User: What chemical problem does this site on the flavodoxin domain-containing protein from Bacillota pose for a 91-residue minibinder?

Target: MKYSIIYSSKTGNTEQLANHLKEILPQDDCIYYGKPNVIAKDADLLFIGTWIDKGTCSEEIQLFLKDIEDKKIFLFGTCGFGESEQYFLDLSERIQKNINPSCSVLGSFICQGKMPMIVRERYSTMFANDPEKAKNLIDNFDRALSHPDANDLINLEKTILNCIE

Starting binder: SIRIPEKNLFALFRYMMALGDKYGEYVVYDVVNEMLEEPPSADELIDALEQLIKQLEDDPKNKELVKKLREAVQYLKSGKTDLIEFVKERQ

Predicted starting complex, target first:
Amino acid sequence: MKYSIIYSSKTGNTEQLANHLKEILPQDDCIYYGKPNVIAKDADLLFIGTWIDKGTCSEEIQLFLKDIEDKKIFLFGTCGFGESEQYFLDLSERIQKNINPSCSVLGSFICQGKMPMIVRERYSTMFANDPEKAKNLIDNFDRALSHPDANDLINLEKTILNCIE
Amino acid sequence: SIRIPEKNLFALFRYMMALGDKYGEYVVYDVVNEMLEEPPSADELIDALEQLIKQLEDDPKNKELVKKLREAVQYLKSGKTDLIEFVKERQ
């Protein structure tokens, strides 16, 4: 089965997931690996990775998806906010609104990804008068620092095995 | 062009984040993070607020947030930039 891996990554988090996919999938079946490119559309199966930007996939991925028709798709992504597994499922559903109905979305996987330290500093300044809010945002930031981690990569692999042969 | 001061952006976005559910709050915060890398012009802020409206307008849990985002866009389009005053008028 011929496949492509296409991803958009701002700080390297989504790239870590994409690199792992390339390591575990049959190398000889890979048509394309990298940023959005028309060559990727030659595969029947598209692994499409995005960071979460304003509650959906990045603009780069949105533009790529507009012309994708009649493909099997597996979505993967990273998000700085790790509210819950249900939150990640809801994000996946929102991202899928960018996918042509002629495509078949086989599954999805979203995990947390580490954020730059400037984000942590901004929580303190922006919410100086609301220390409980600042603490909640900083606690989320601190949990995200270790992600993507080895368990995230294992769970990505398990999700793929459950929905792609 | 004139850049929106950080204190005005913080006032606007604290107000907007408080109006949203968790999803809406995080969507607004993502926009704040981008703007605080380089303070925006009024036109850049309008563009960002319109992106937020587009992302949130079909979400029934964020109807009040979307309403206030639209009001902020009109305020800026009218040539006003005192976002601290904008927030005070609505509290």

Model: The site mixes aromatic and aliphatic side chains with charged ones and loop backbone, so a binder must cover greasy surface without stranding polar groups. All structures and outcomes here are computed, with no experiment behind them. Each candidate is compared with the parent, the best design so far.

User: Take Y23→F/L36→F/Q51→E, in binder helices 1, 2 and 3. Y23 hydrogen-bonds to the target's G55 backbone, L36 contacts its R122, and Q51 grazes its K54.

Model: These replacements are predicted to be tolerated, with little change, so the parent stays. F23 loses the hydrogen bond but still touches target L91 and R94, F36 stays against R122, and E51 meets K54. The hydroxyl seems dispensable here.

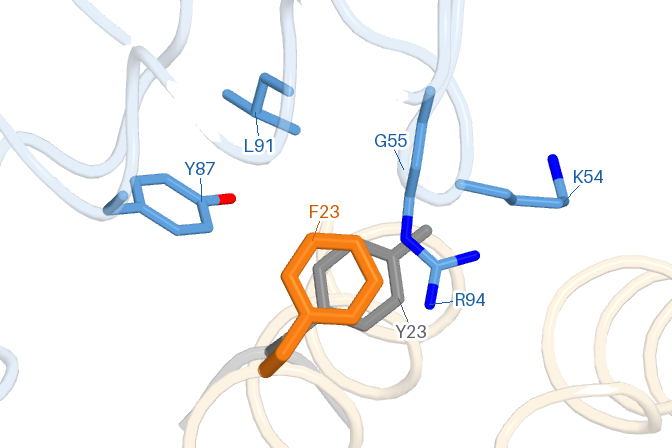
Y23→F near target G55, L91 and R94, with the old side chain gray, the new orange and target residues blue. Only one of the repeated predictions is pictured each time, with dashes for its possible hydrogen bonds; some don't hold up in repeat predictions, and the text doesn't count them.

User: And Y29→K/D30→N/Q55→N? In helix 2, Y29 lies against target F81, Y123 and M126, and D30 bonds to the K54 backbone. Helix 3's Q55 touches target T56.

Model: Predicted affinity rises, making this the parent. The binder shifts: N30 hydrogen-bonds to the target's G80 and F81 backbone and to Y87, K29 contacts F81 and L137, and N55 bonds to the K54 backbone. That polar network may explain the gain, though no replacement is isolated.

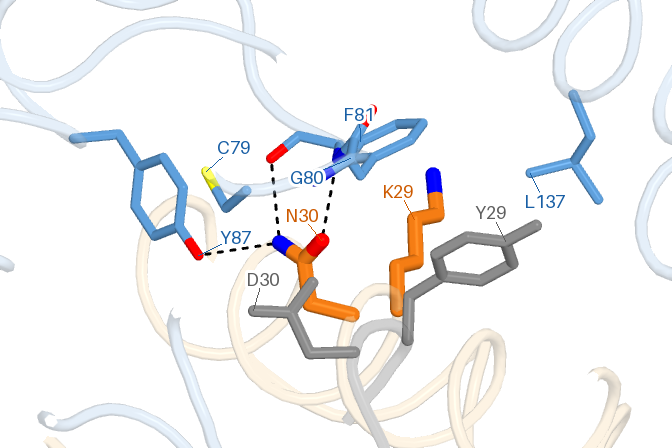
D30→N/Y29→K by target G80, F81, Y87 and L137, with the old binder overlaid on the new pose.

User: What about K29→Y/N30→D/Q51→G? The first two hold those new contacts, and Q51 now bonds to target E59.

Model: Predicted binding is weaker, and the parent stands. Y29 returns to target Y123 and M126, D30 returns to K54, and G51 has no steady partner. Leaving the target's G80–F81 loop plausibly costs something.

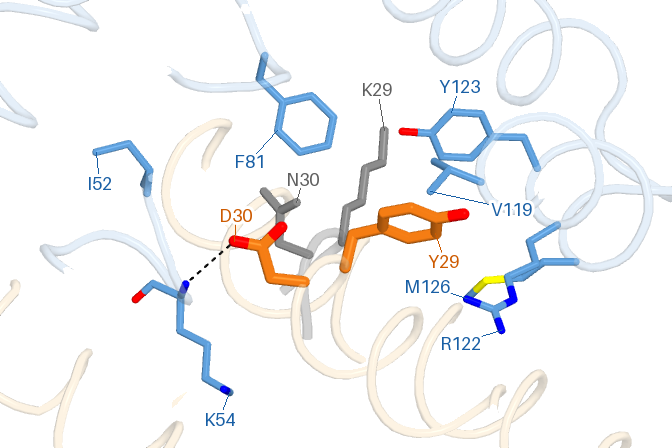
N30→D/K29→Y near target K54, F81, Y123 and M126, with the old binder overlaid.

User: Consider Y26→K/N33→F/E34→R, all in helix 2. Y26 rests on target F81 and Y87, N33 bonds to Y123, and E34 pairs with K10.

Model: This is predicted to impair binding severely. K26 pairs with target E83 but leaves F81, F33 cannot make the hydrogen bond, and R34 faces K10, probably repelling it.

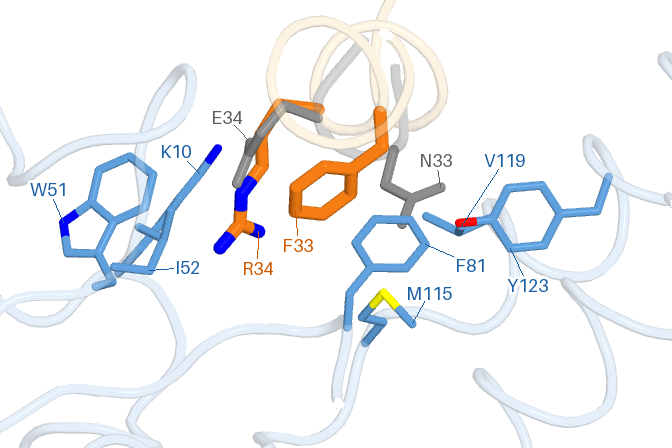
N33→F/E34→R around target K10, W51, F81 and Y123.

User: How does Y26→H/K29→S/E34→K fare? It changes the same ring and acid, plus the lysine touching target F81 and L137.

Model: Predicted affinity falls steeply. H26 keeps target F81 and Y87, but S29 no longer reaches L137, and K34 sits near the positive K54. Charge reversal at binder position 34 is a shared suspect.

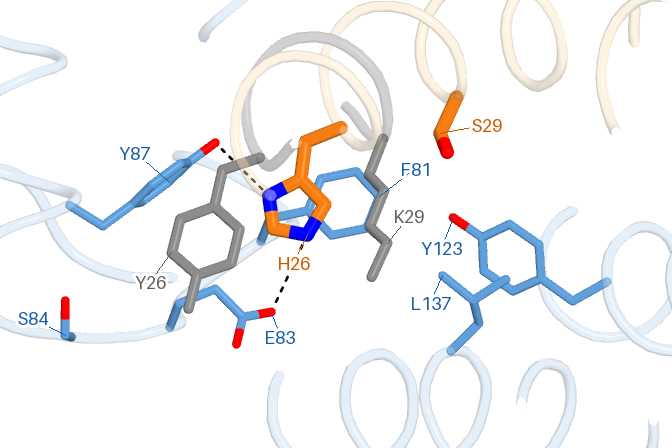
Y26→H/K29→S beside target F81, E83, Y87 and L137.

User: Try E37→R/P39→S/A48→F. E37, in helix 2, pairs with target K10, loop residue P39 touches R122, and helix 3's A48 skims K54.

Model: The set is predicted to be very damaging. F48 meets target K54, but S39 lets go of R122, and R37 likely turns attraction to K10 into repulsion.

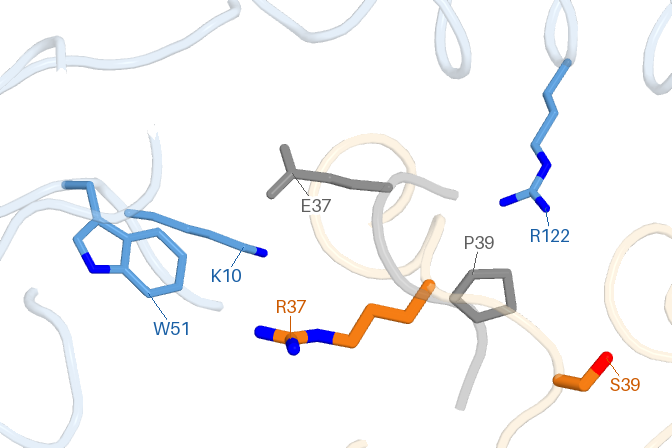
E37→R/P39→S near target K10, W51 and R122, with the old binder overlaid.

User: And N30→E/N55→Q/V73→R? The asparagines bond to target backbone at G80, F81 and K54, while helix 4's V73 has no steady contact.

Model: Predicted binding is much weaker. E30 gains a salt bridge to target R94 but loses the backbone bonds, perhaps because it is too long. Q55 keeps its bond to K54, and R73 finds no partner.

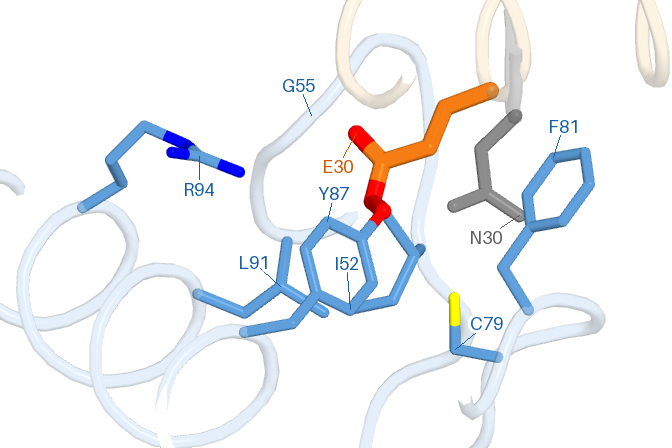
N30→E among target I52, F81, Y87 and R94.

User: What of F10→D/N30→Q/N33→F? Helix 1's F10 covers target R122, T125 and M126, and the asparagines bond to the G80–F81 loop and Y123.

Model: These are predicted to diminish binding greatly. The pose moves, D10 retains only target M126, Q30 bonds to the I52 backbone instead, and F33 touches Y123 without bonding. Lost nonpolar cover and lost hydrogen bonds may both matter.

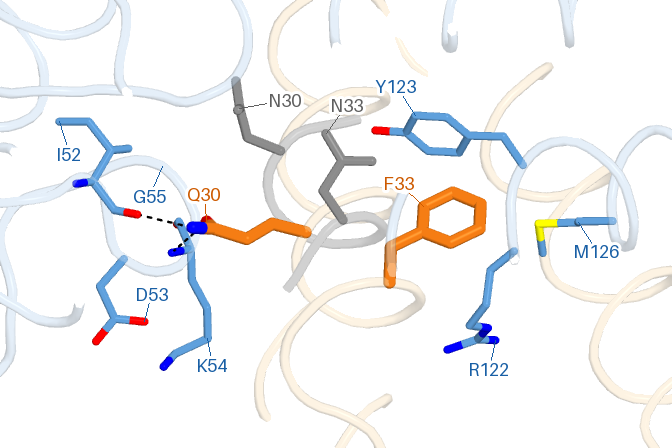
N33→F/N30→Q near target I52, K54, Y123 and M126.

User: Next is R14→I/E34→F/E37→Y. R14, in helix 1, bonds to the target's M126 backbone, and both glutamates pair with its K10.

Model: Predicted affinity drops sharply. Y37 reaches target P116, I118 and V119, and F34 lies against K10 and W51. However, both salt bridges and the backbone bond vanish, which may outweigh the added packing.

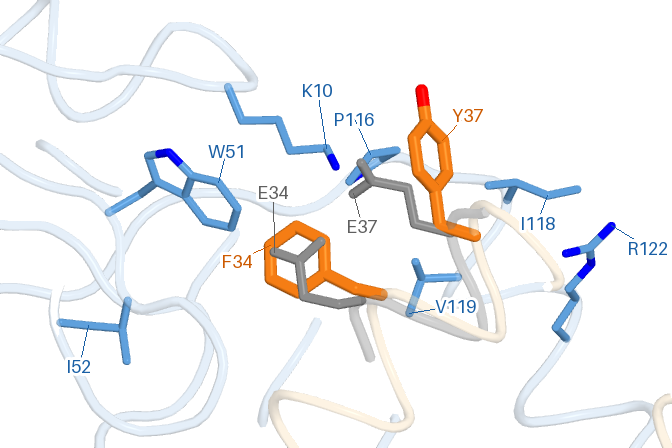
E37→Y/E34→F by target K10, W51, P116 and I118.

User: And N30→D/E37→Y/D58→Q? N30 holds the target's G80–F81 loop, E37 contacts K10 and P116, and helix 3's D58 brushes R94.

Model: This is predicted to improve binding and becomes the parent. D30 keeps bonds to the target's F81 backbone and Y87, Y37 covers T11, P116 and I118, and Q58 makes only glancing contact. The ring may pay off while binder E34 remains available to target K10.

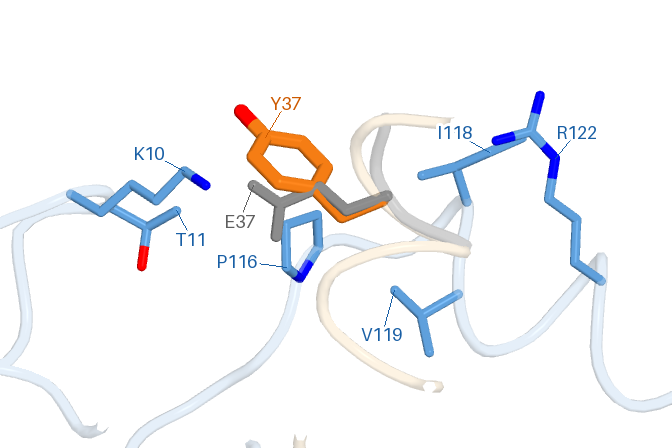
E37→Y near target K10, T11, P116 and I118.

User: Take E6→F/L36→T/N55→G. Helix 1's E6 has no steady partner, L36 nestles among target V119, R122, Y123 and M126, and N55 bonds to the K54 backbone.

Model: Predicted binding is far weaker. The binder shifts, F6 finds no partner, G55 of the binder loses the K54 bond, and T36 keeps only a backbone bond to target R122. Threonine is probably too small and polar for that patch.

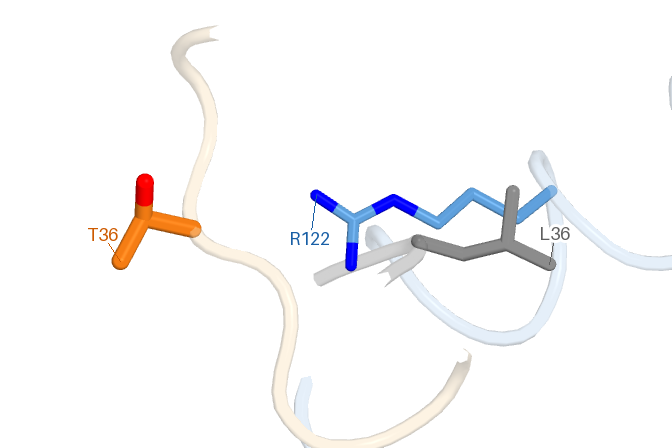
L36→T beside target R122, with the old binder overlaid.

User: What about V32→E/N33→L/E38→D? Helix 2's V32 grazes target M126, N33 bonds to Y123, and loop residue E38 pairs with K10.

Model: They are predicted to be highly damaging. E32 puts charge against the target's greasy M126, L33 touches F81, M115 and V119 without the hydrogen bond, and the shorter D38 loses K10. Any of these could contribute.

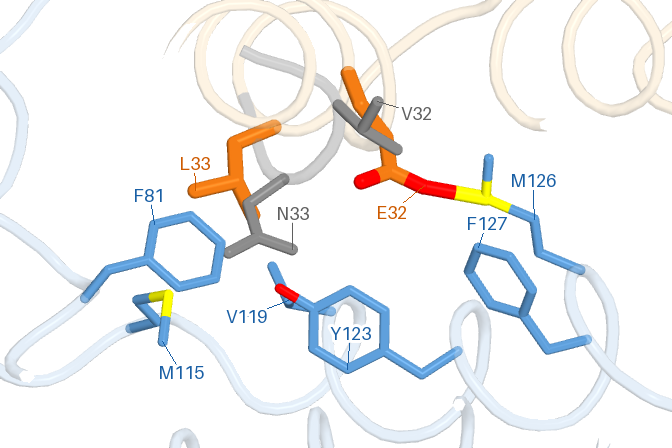
N33→L/V32→E around target F81, M115, Y123 and M126.

User: And K29→Y/P39→L/Q51→G? K29 touches target F81, P39 skims R122, and Q51 rests on K54.

Model: The combination is predicted to boost binding and becomes the parent. Y29 contacts target F81 and L137 and bonds to K133, L39 leans on R122, and G51 hardly reaches K54. Y29, D30 and G51 appeared together in an earlier, weaker candidate, so their value seems to depend on context, perhaps binder Y37 or L39.

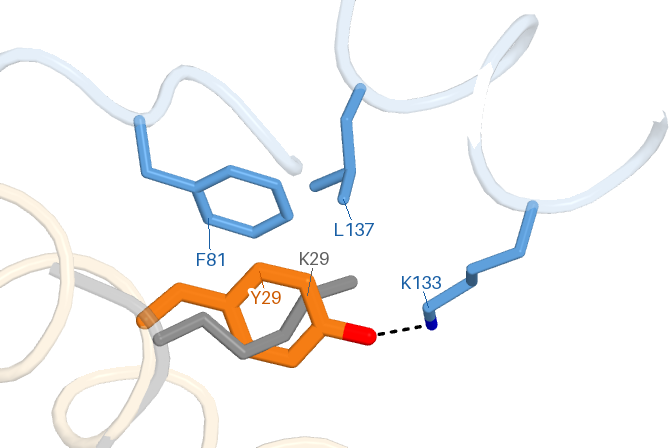
K29→Y among target F81, K133 and L137.

User: Consider Y23→E/Y29→M/Y37→D. Y23 now lacks steady contacts, Y29 holds target F81, K133 and L137, and Y37 covers K10, T11, P116 and V119.

Model: Predicted affinity falls a long way. E23 pairs with target R94 but nears the like-charged D90, M29 loses K133 and L137, and D37 merely brushes I118. Losing both rings' contacts is a likely cause.

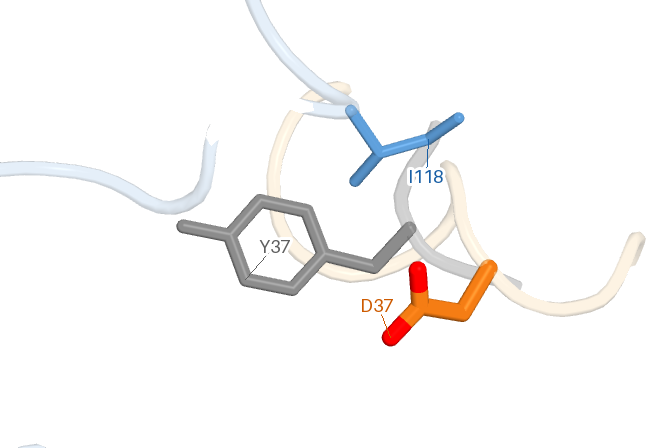
Y37→D near target I118, with the old binder overlaid.

User: And F13→Y/Y37→F/A48→G? Helix 1's F13 touches target M126, Y37 covers the patch around P116, and A48 skims K54.

Model: Predicted binding is essentially unchanged, so the parent stays. Y13 keeps target M126, F37 keeps K10 and P116, and G48 remains marginal. The rings seem to matter more than the hydroxyls.

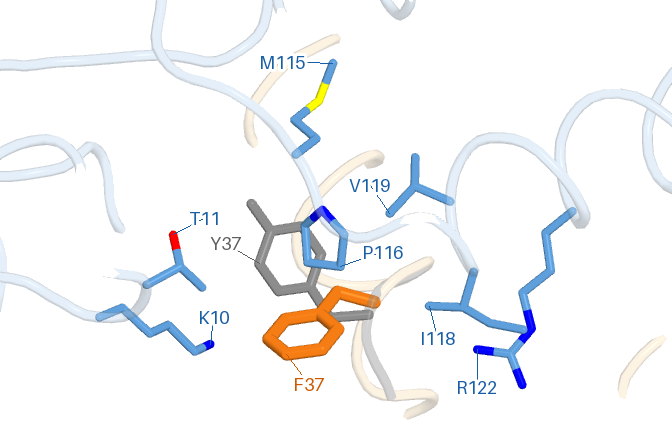
Y37→F by target K10, T11, P116 and R122.

User: Which design is best overall, and what does this target want?

Model: The best carries D30 and Y29 as at the start, plus E37→Y/P39→L/Q51→G/Q55→N/D58→Q. Its interface is confidently modelled, and its predicted binding is far stronger than the starting binder's.

Final binder: SIRIPEKNLFALFRYMMALGDKYGEYVVYDVVNEMLYELPSADELIDALEGLIKNLEQDPKNKELVKKLREAVQYLKSGKTDLIEFVKERQ

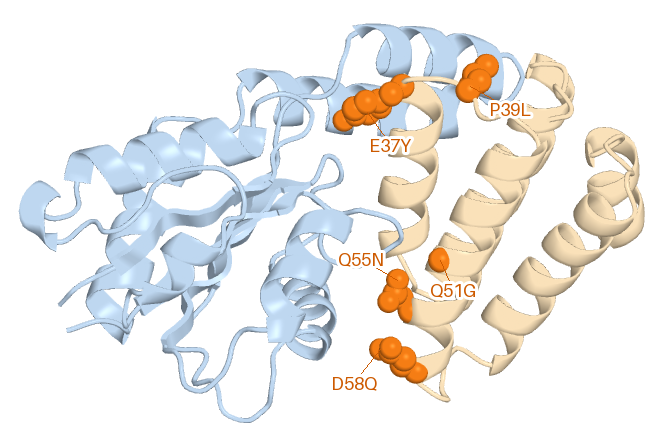
The final complex, with the target pale blue, the binder pale orange and side chains that differ from the start as orange spheres.

Replacements came in groups, so individual preferences are inferences. The predictions favor binder helix 2 as the core of the interface: aspartate or asparagine at 30 for the target's G80–F81 backbone and Y87, asparagine at 33 for Y123, and glutamate at 34 for K10. Around these they favor tyrosine at 26 and, in the final setting, at 29 against target F81, a large hydrophobe at 36, and an aromatic ring at 37 over target P116. Binder F10 and R14 hold the target's M126 region, while binder N55 bonds to its K54 backbone.

They disfavor positive charge at binder 34 or 37, longer side chains at 30, nonpolar ones at 33, and small polar residues in place of F10, L36 or Y37.